# Reading a nanobody interface through its mutants

Our starting design was a 117-residue nanobody, and the modelling found no reliable way to seat it on its target, a DUF2283 domain-containing protein from Eremococcus coleocola.

Target: MVKAANFDTWDNREKIIKLYMRDGSIETGVFLGFDPIEDNDEGDGFILDVDGDTTVGRLITEDRVERVEFL

Starting nanobody: QVQLQESGGGLVQPGGSLRLSCAASGFTISDYSMRWYRQAPGEEREFVAFIIWNGSYINYADSVKGRFTISRDNGKNTLYLQMNSLKPEDTAVYFCVADEFGEVWSWGQGTQVTVSS

Co-folded model of the target and the binder:
């Protein structure tokens, strides 16, 4: 299982990230950062903007992700 | 040098409102994700709210959703927490922190919020 916190670095901000999901789908977007949502128990996750304009961030929890690639 | 200074706490009746401020110096908050934590007597520190560096993603603890609003004013280099419909359970010292590489690392002295009749 990937850990989103390991990818939250200055070098990765605003790069295009590709998430290979456990269900076989692919999520691609602008990488914005990491959200450690411990209190709400949704799990840690990748925050990305699929529209590419950085106006709306979306959380994808790390437990749904099989592999990560930065483009 | 990096500094975070919280203010705006106080004593308030149940159902009241307070607005906390966190003034940053030594760095520009627009480059960082920011968080509020709180700590009640005899308890561990508890997550309250998170805002990502560009403001496009915000998350709250379930216990405060719908009542608290995190925001920032980059022109004033200041983070805010608007606290409405306050309950005795919200009594705590509130801390702001800057997120660096996904790590919470710096705590101010905090500001006390007391909700009691």
């Amino acid at each position: 299982m990937v850990k989103a916190a390991n990818f939250d670095t200055w070098d990765n901000r605003e790069k295009i990230i590709k998430l290979y999901m456990r269900d076989g789908s692919i999520e691609t977007g602008v990488f914005l950062g990491f959200d450690p949502i411990e209190d709400n128990d949704e799990g840690d996750g990748f925050i990305l903007d699929v529209d590419g304009d950085t106006t709306v961030g979306r959380l994808i929890t790390e437990d749904r992700v099989e592999r990560v690639e930065f483009l | 040098q990096v500094q975070l200074q919280e203010s705006g706490g106080g004593l308030v009746q149940p159902g009241g409102s307070l607005r906390l401020s966190c003034a940053a110096s030594g760095f520009t908050i627009s480059d960082y994700s920011m968080r509020w934590y709180r700590q009640a007597p005899g308890e561990e520190r508890e997550f309250v709210a998170f805002i990502i560096w560009n403001g496009s993603y915000i998350n709250y603890a379930d216990s405060v959703k719908g009542r608290f609003t995190i925001s920032r004013d980059n022109g004033k280099n200041t983070l805010y927490l608007q606290m409405n419909s306050l309950k005795p359970e919200d009594t705590a010292v509130y801390f702001c922190v800057a997120d660096e590489f996904g790590e919470v690392w710096s705590w101010g002295q905090g500001t006390q919020v007391t909700v009691s009749s």

Every structure and change in binding here was computed, not measured. Numbering runs sequentially along each chain, with no antibody scheme. All substitutions were in the nanobody, and each mutant was built on, and compared with, the best design so far: the incumbent.

## 1. F101L

We begin with F101L in CDR3, where the phenylalanine had no dependable contacts. The predicted effect on binding was essentially none. The mutant also lacked a settled pose, and the starting design stayed.

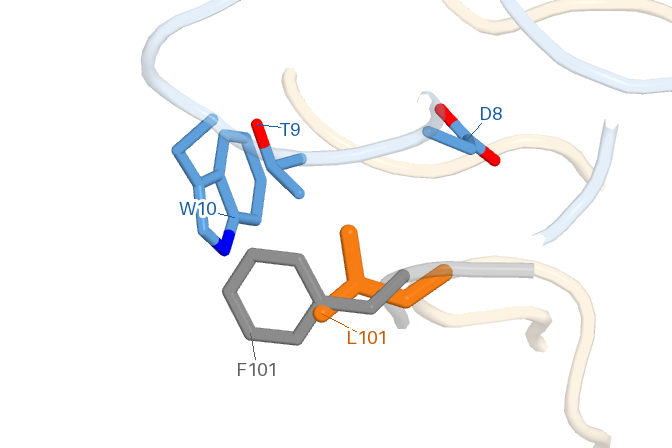
F101L beside target D8, T9 and W10, with the old side chain gray, the new one orange and target residues blue. Dashes in these pictures mark polar contacts in a single prediction; the description keeps to bonds found in a majority of the models.

## 2. F50N

F50N replaced a CDR2 ring whose partners were likewise unknown. Judged against the incumbent, the predicted hold was looser. Losing hydrophobic surface may have mattered, but without a trustworthy pose we could not tell.

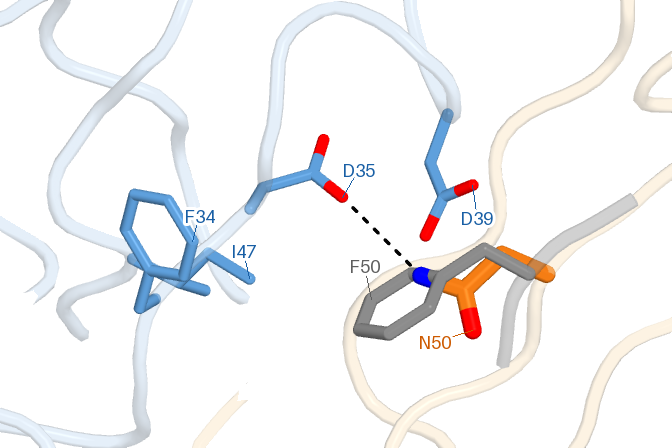
F50N with target F34, D35, D39 and I47.

## 3. I29F+S33D+N59H+E100I

This mutant combined I29F+S33D in CDR1, N59H in CDR2 and E100I in CDR3, none at a position with established contacts. It was predicted to bind far more tightly and became the incumbent.

Now we had a pose. D33 formed a salt bridge with target R13, though close to the like-charged target D8. H59 hydrogen-bonded to target D35 and D39 and lay against target D35 and I37. I100 rested on target W10, while F29 made no lasting contact. Shedding a glutamate may also have suited this acidic target, but this mutant alone could not apportion credit.

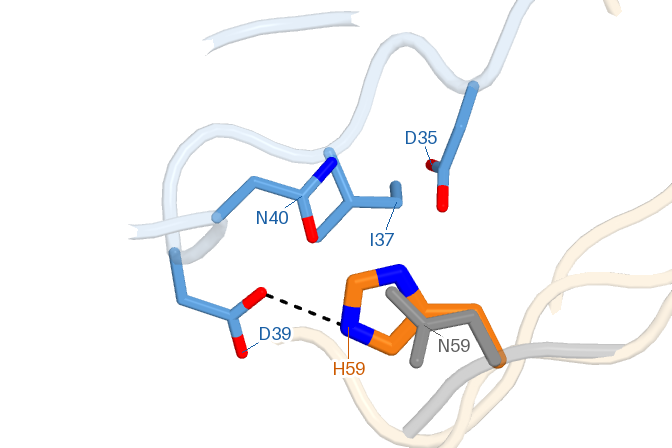
N59H with target D35, I37, D39 and N40.

## 4. D99E

D99E lengthened a CDR3 aspartate that only grazed target P36. It yielded a looser predicted binder and was dropped.

E99 found no steady partner. F50 left target P36, and H59 lost its packing on target D35 and its bond to target D39. New contacts, F47 with target D39 and H59 with target N40, apparently did not compensate. Why the interface shifted was unclear.

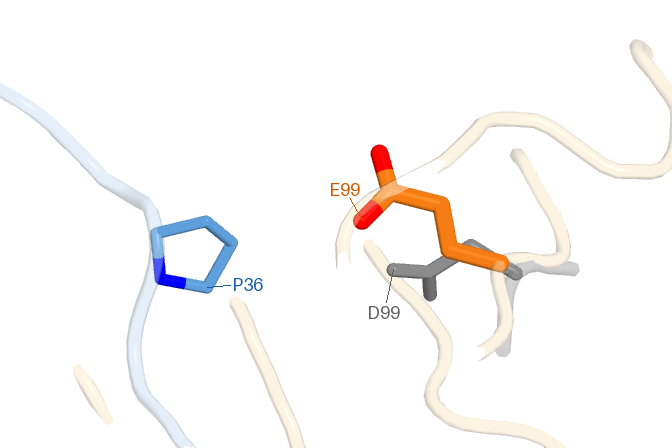
D99E near target P36.

## 5. F50W

F50W enlarged the CDR2 ring lying on target P36 and I37. The predicted effect was favorable, and this mutant became the incumbent.

Tryptophan kept those partners and added target D35 and I47. The broader ring probably covered this largely hydrophobic patch better, outweighing a lost hydrogen bond between Y57 and target D35.

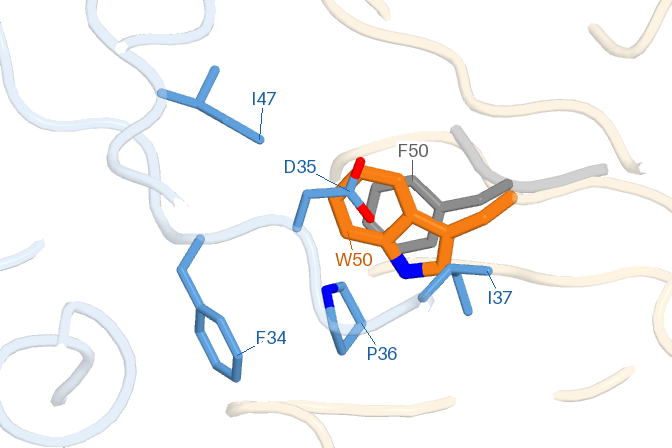
F50W with target F34, D35, P36, I37 and I47.

## 6. Y57Q

Y57Q removed a CDR2 ring that rested against target D35, I47 and L59. Against the incumbent, the modelled hold was far looser.

Glutamine reached only target I47. Elsewhere, R35 left target I37 and H59 lost its bond to target D39. A slender polar chain probably could not replace the ring's broad packing surface.

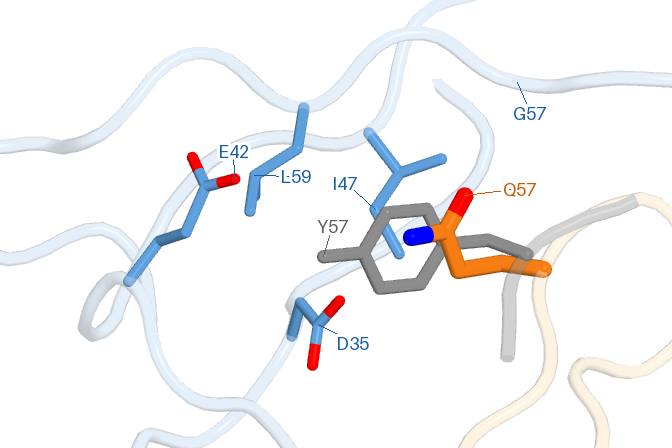
Y57Q with target D35, E42, I47, G57 and L59.

## 7. D99E

D99E returned, now alongside W50, with the aspartate still just brushing target P36. The mutant was predicted to bind much like the incumbent, which stayed.

Glutamate brushed the same proline. Y57 regained its bond to target D35, while R35 lost target I37. So this substitution's cost seemed to depend on its background, and it helped in neither.

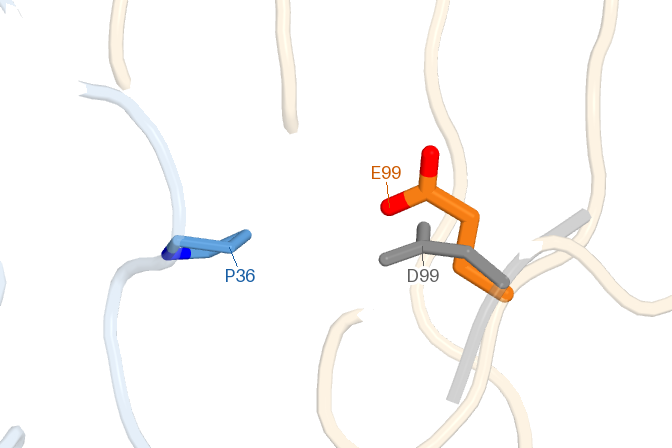
D99E beside target P36.

## 8. I100L

I100L moved the branch point of a CDR3 side chain resting on target W10. It yielded a roughly equivalent predicted binder and was not kept.

Leucine also leaned on that tryptophan, although Y32 lost touch with it. Either aliphatic shape seemed adequate here.

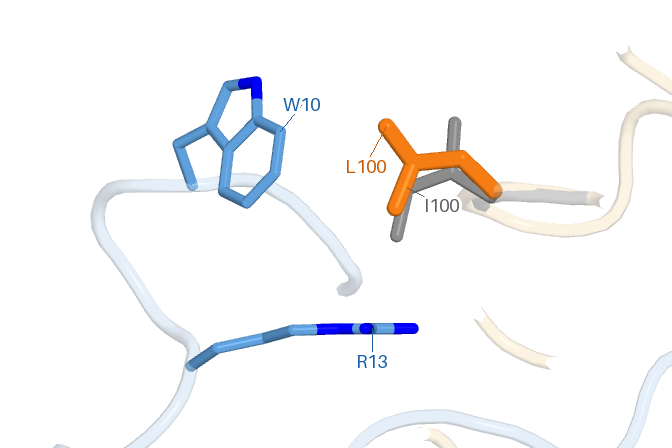
I100L with target W10 and R13.

## 9. I52H

I52H changed a CDR2 residue nestled against target L32 and I47. The computed effect was strongly unfavorable.

Histidine kept both contacts and even hydrogen-bonded to the backbone of target L32, but Y57 and H59 stopped packing against target D35. A flat, polar ring probably fitted poorly among aliphatic side chains and disturbed its neighbors. An extra hydrogen bond was no guarantee of improvement.

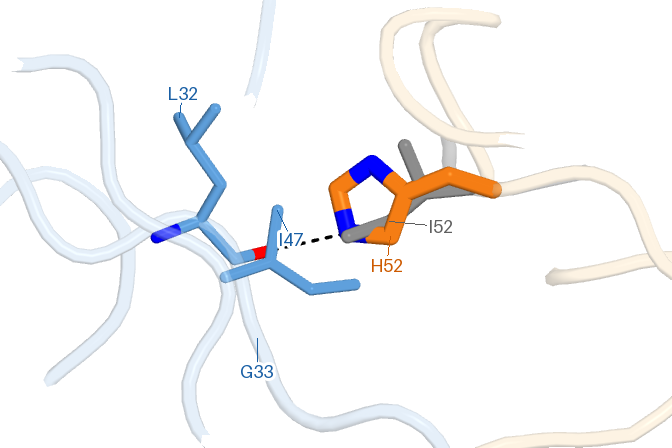
I52H with target L32, G33 and I47.

## 10. H59N

H59N restored the original CDR2 residue, replacing a histidine that bonded to target D35 and D39 and lay against target D35 and I37. The predicted hold was far looser than the incumbent's.

Asparagine touched only target N40, and R35 lost target I37. This reversion isolated H59 as important, at least in this background, probably because its ring could both pack and bond to the carboxylates.

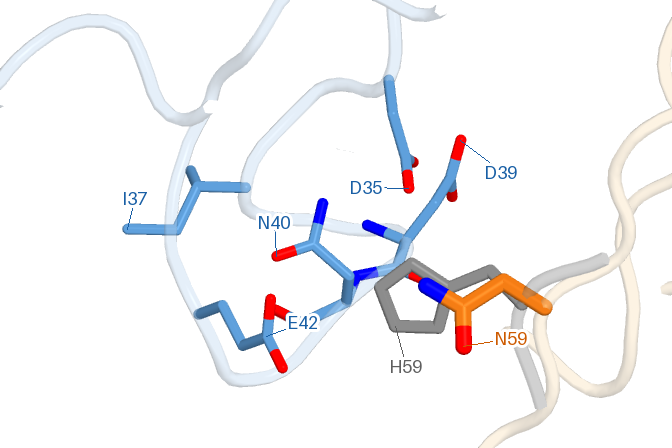
H59N with target D35, I37, D39, N40 and E42.

## 11. D33E+I52L+S56W+F101Y

D33E+I52L+S56W+F101Y touched all three loops. D33 had paired with target R13, and I52 had met target L32 and I47. S56 had lain against target T55 and V56, bonding backbone to backbone with target G57. F101 had covered target D8, T9, W10 and R13.

The mutant was predicted to bind far more loosely. No reliable pose remained, so no single substitution could be blamed.

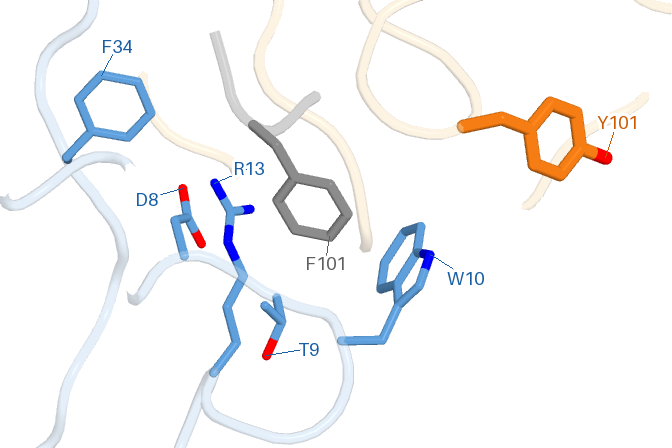
F101Y, laid onto the earlier design's pose, with target D8, T9, W10, R13 and F34.

## 12. D33N+W50F+I52T+H59N

D33N+W50F+I52T+H59N altered the CDR1 partner of target R13 and the CDR2 residues covering target L32, D35, P36, I37, D39 and I47. It yielded a far looser predicted binder.

The pose was again unresolved. H59N had been costly alone, and W50F undid an earlier gain, so we could not infer what D33N or I52T contributed.

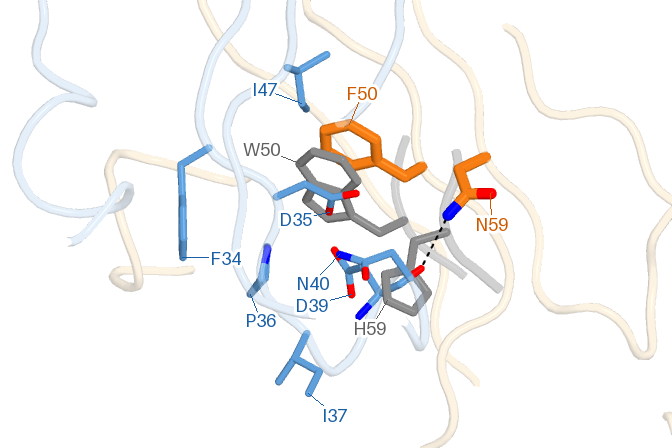
H59N and W50F with target F34, D35, P36, I37, D39, N40 and I47.

## 13. I52L

I52L, by itself, reshaped the CDR2 side chain against target L32 and I47. The predicted effect was favorable, giving us a new incumbent.

Leucine kept both partners, and N54 gained a hydrogen bond to the backbone of target T54. Unlike histidine, leucine preserved the aliphatic character, and its different branching may have let the loop settle better.

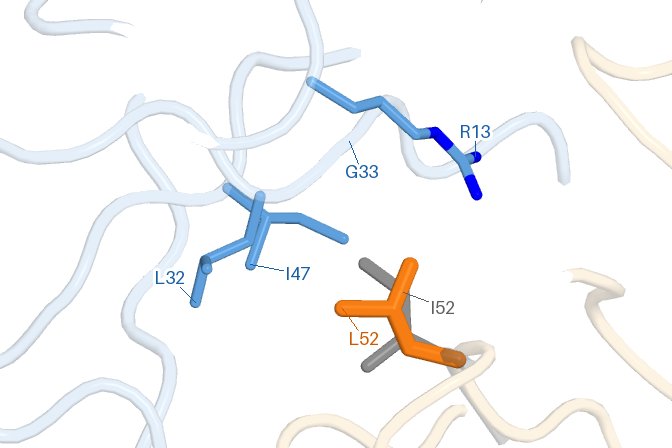
I52L with target R13, L32, G33 and I47.

## 14. R35L

R35L replaced a CDR1 arginine that leaned on target I37. Against the incumbent, the expected hold was far looser.

The mutant had no dependable pose. Arginine's reach, or its positive charge facing an acidic target, may have mattered, though its packing contact alone did not explain the loss.

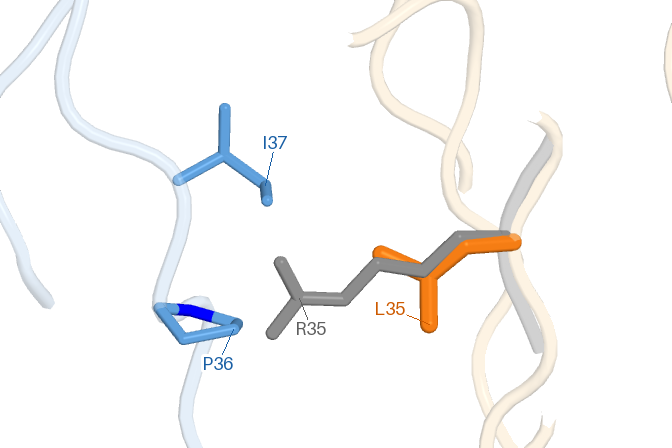
R35L, laid onto the earlier design's pose, with target P36 and I37.

## 15. S56H

S56H enlarged the CDR2 serine that lay along target T55 and V56 and bonded through its backbone to target G57. The mutant was predicted to bind far more loosely.

The backbone pairing survived, histidine bonded to the backbone of target T55, and Y57 bonded to target D35, but contact with target V56 vanished. Bulk may sit badly against this strand, although the contacts hardly accounted for so large a drop.

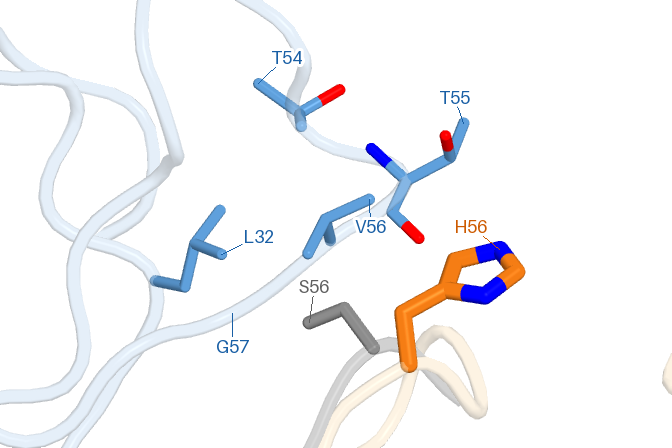
S56H with target L32, T54, T55, V56 and G57.

## 16. Y32I

Y32I replaced a CDR1 ring resting on target W10. It yielded a far looser predicted binder.

Isoleucine still touched that tryptophan, but I100 no longer did. New contacts, Y57 with target G57 and D62 with target N40, evidently fell short. Tyrosine may have helped organize the packing around target W10.

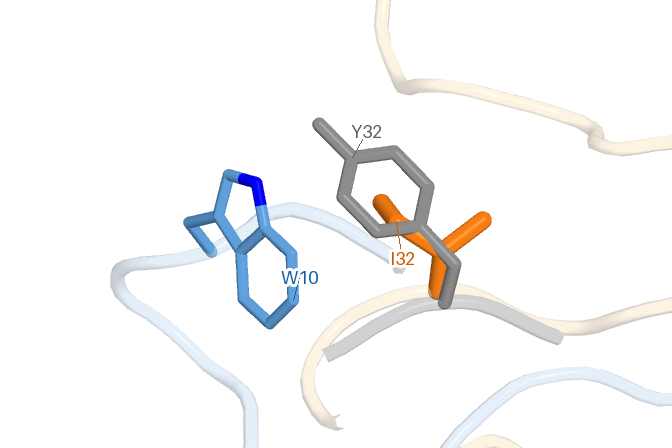
Y32I with target W10.

## What this target wants

The best design was mutant 13, carrying I29F+S33D+F50W+I52L+N59H+E100I. It had a confident modelled interface and far tighter predicted binding than the start.

Final nanobody: QVQLQESGGGLVQPGGSLRLSCAASGFTFSDYDMRWYRQAPGEEREFVAWILWNGSYIHYADSVKGRFTISRDNGKNTLYLQMNSLKPEDTAVYFCVADIFGEVWSWGQGTQVTVSS

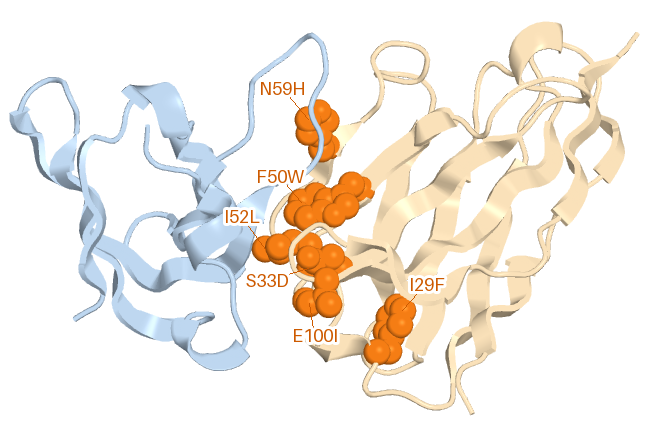
The final complex, target pale blue and nanobody pale orange, with side chains that differ from the start as orange spheres.

The predictions favor a CDR2 that covers the target's hydrophobic surface around L32, P36, I37, I47 and L59, using large aromatics at binder positions 50 and 57 and leucine at 52. They also favor histidine at 59, facing target D35 and D39, a small serine at 56 against the target strand, and arginine at 35.

Around target W10, they favor tyrosine at binder position 32 and accept isoleucine or leucine at 100. Binder F101 packed there too, and binder D33 paired with target R13, though neither was tested alone in the settled pose.

They argue against trading those aromatics for smaller side chains, putting a polar ring at 52, adding bulk at 56, or gaining hydrogen bonds at the expense of packing.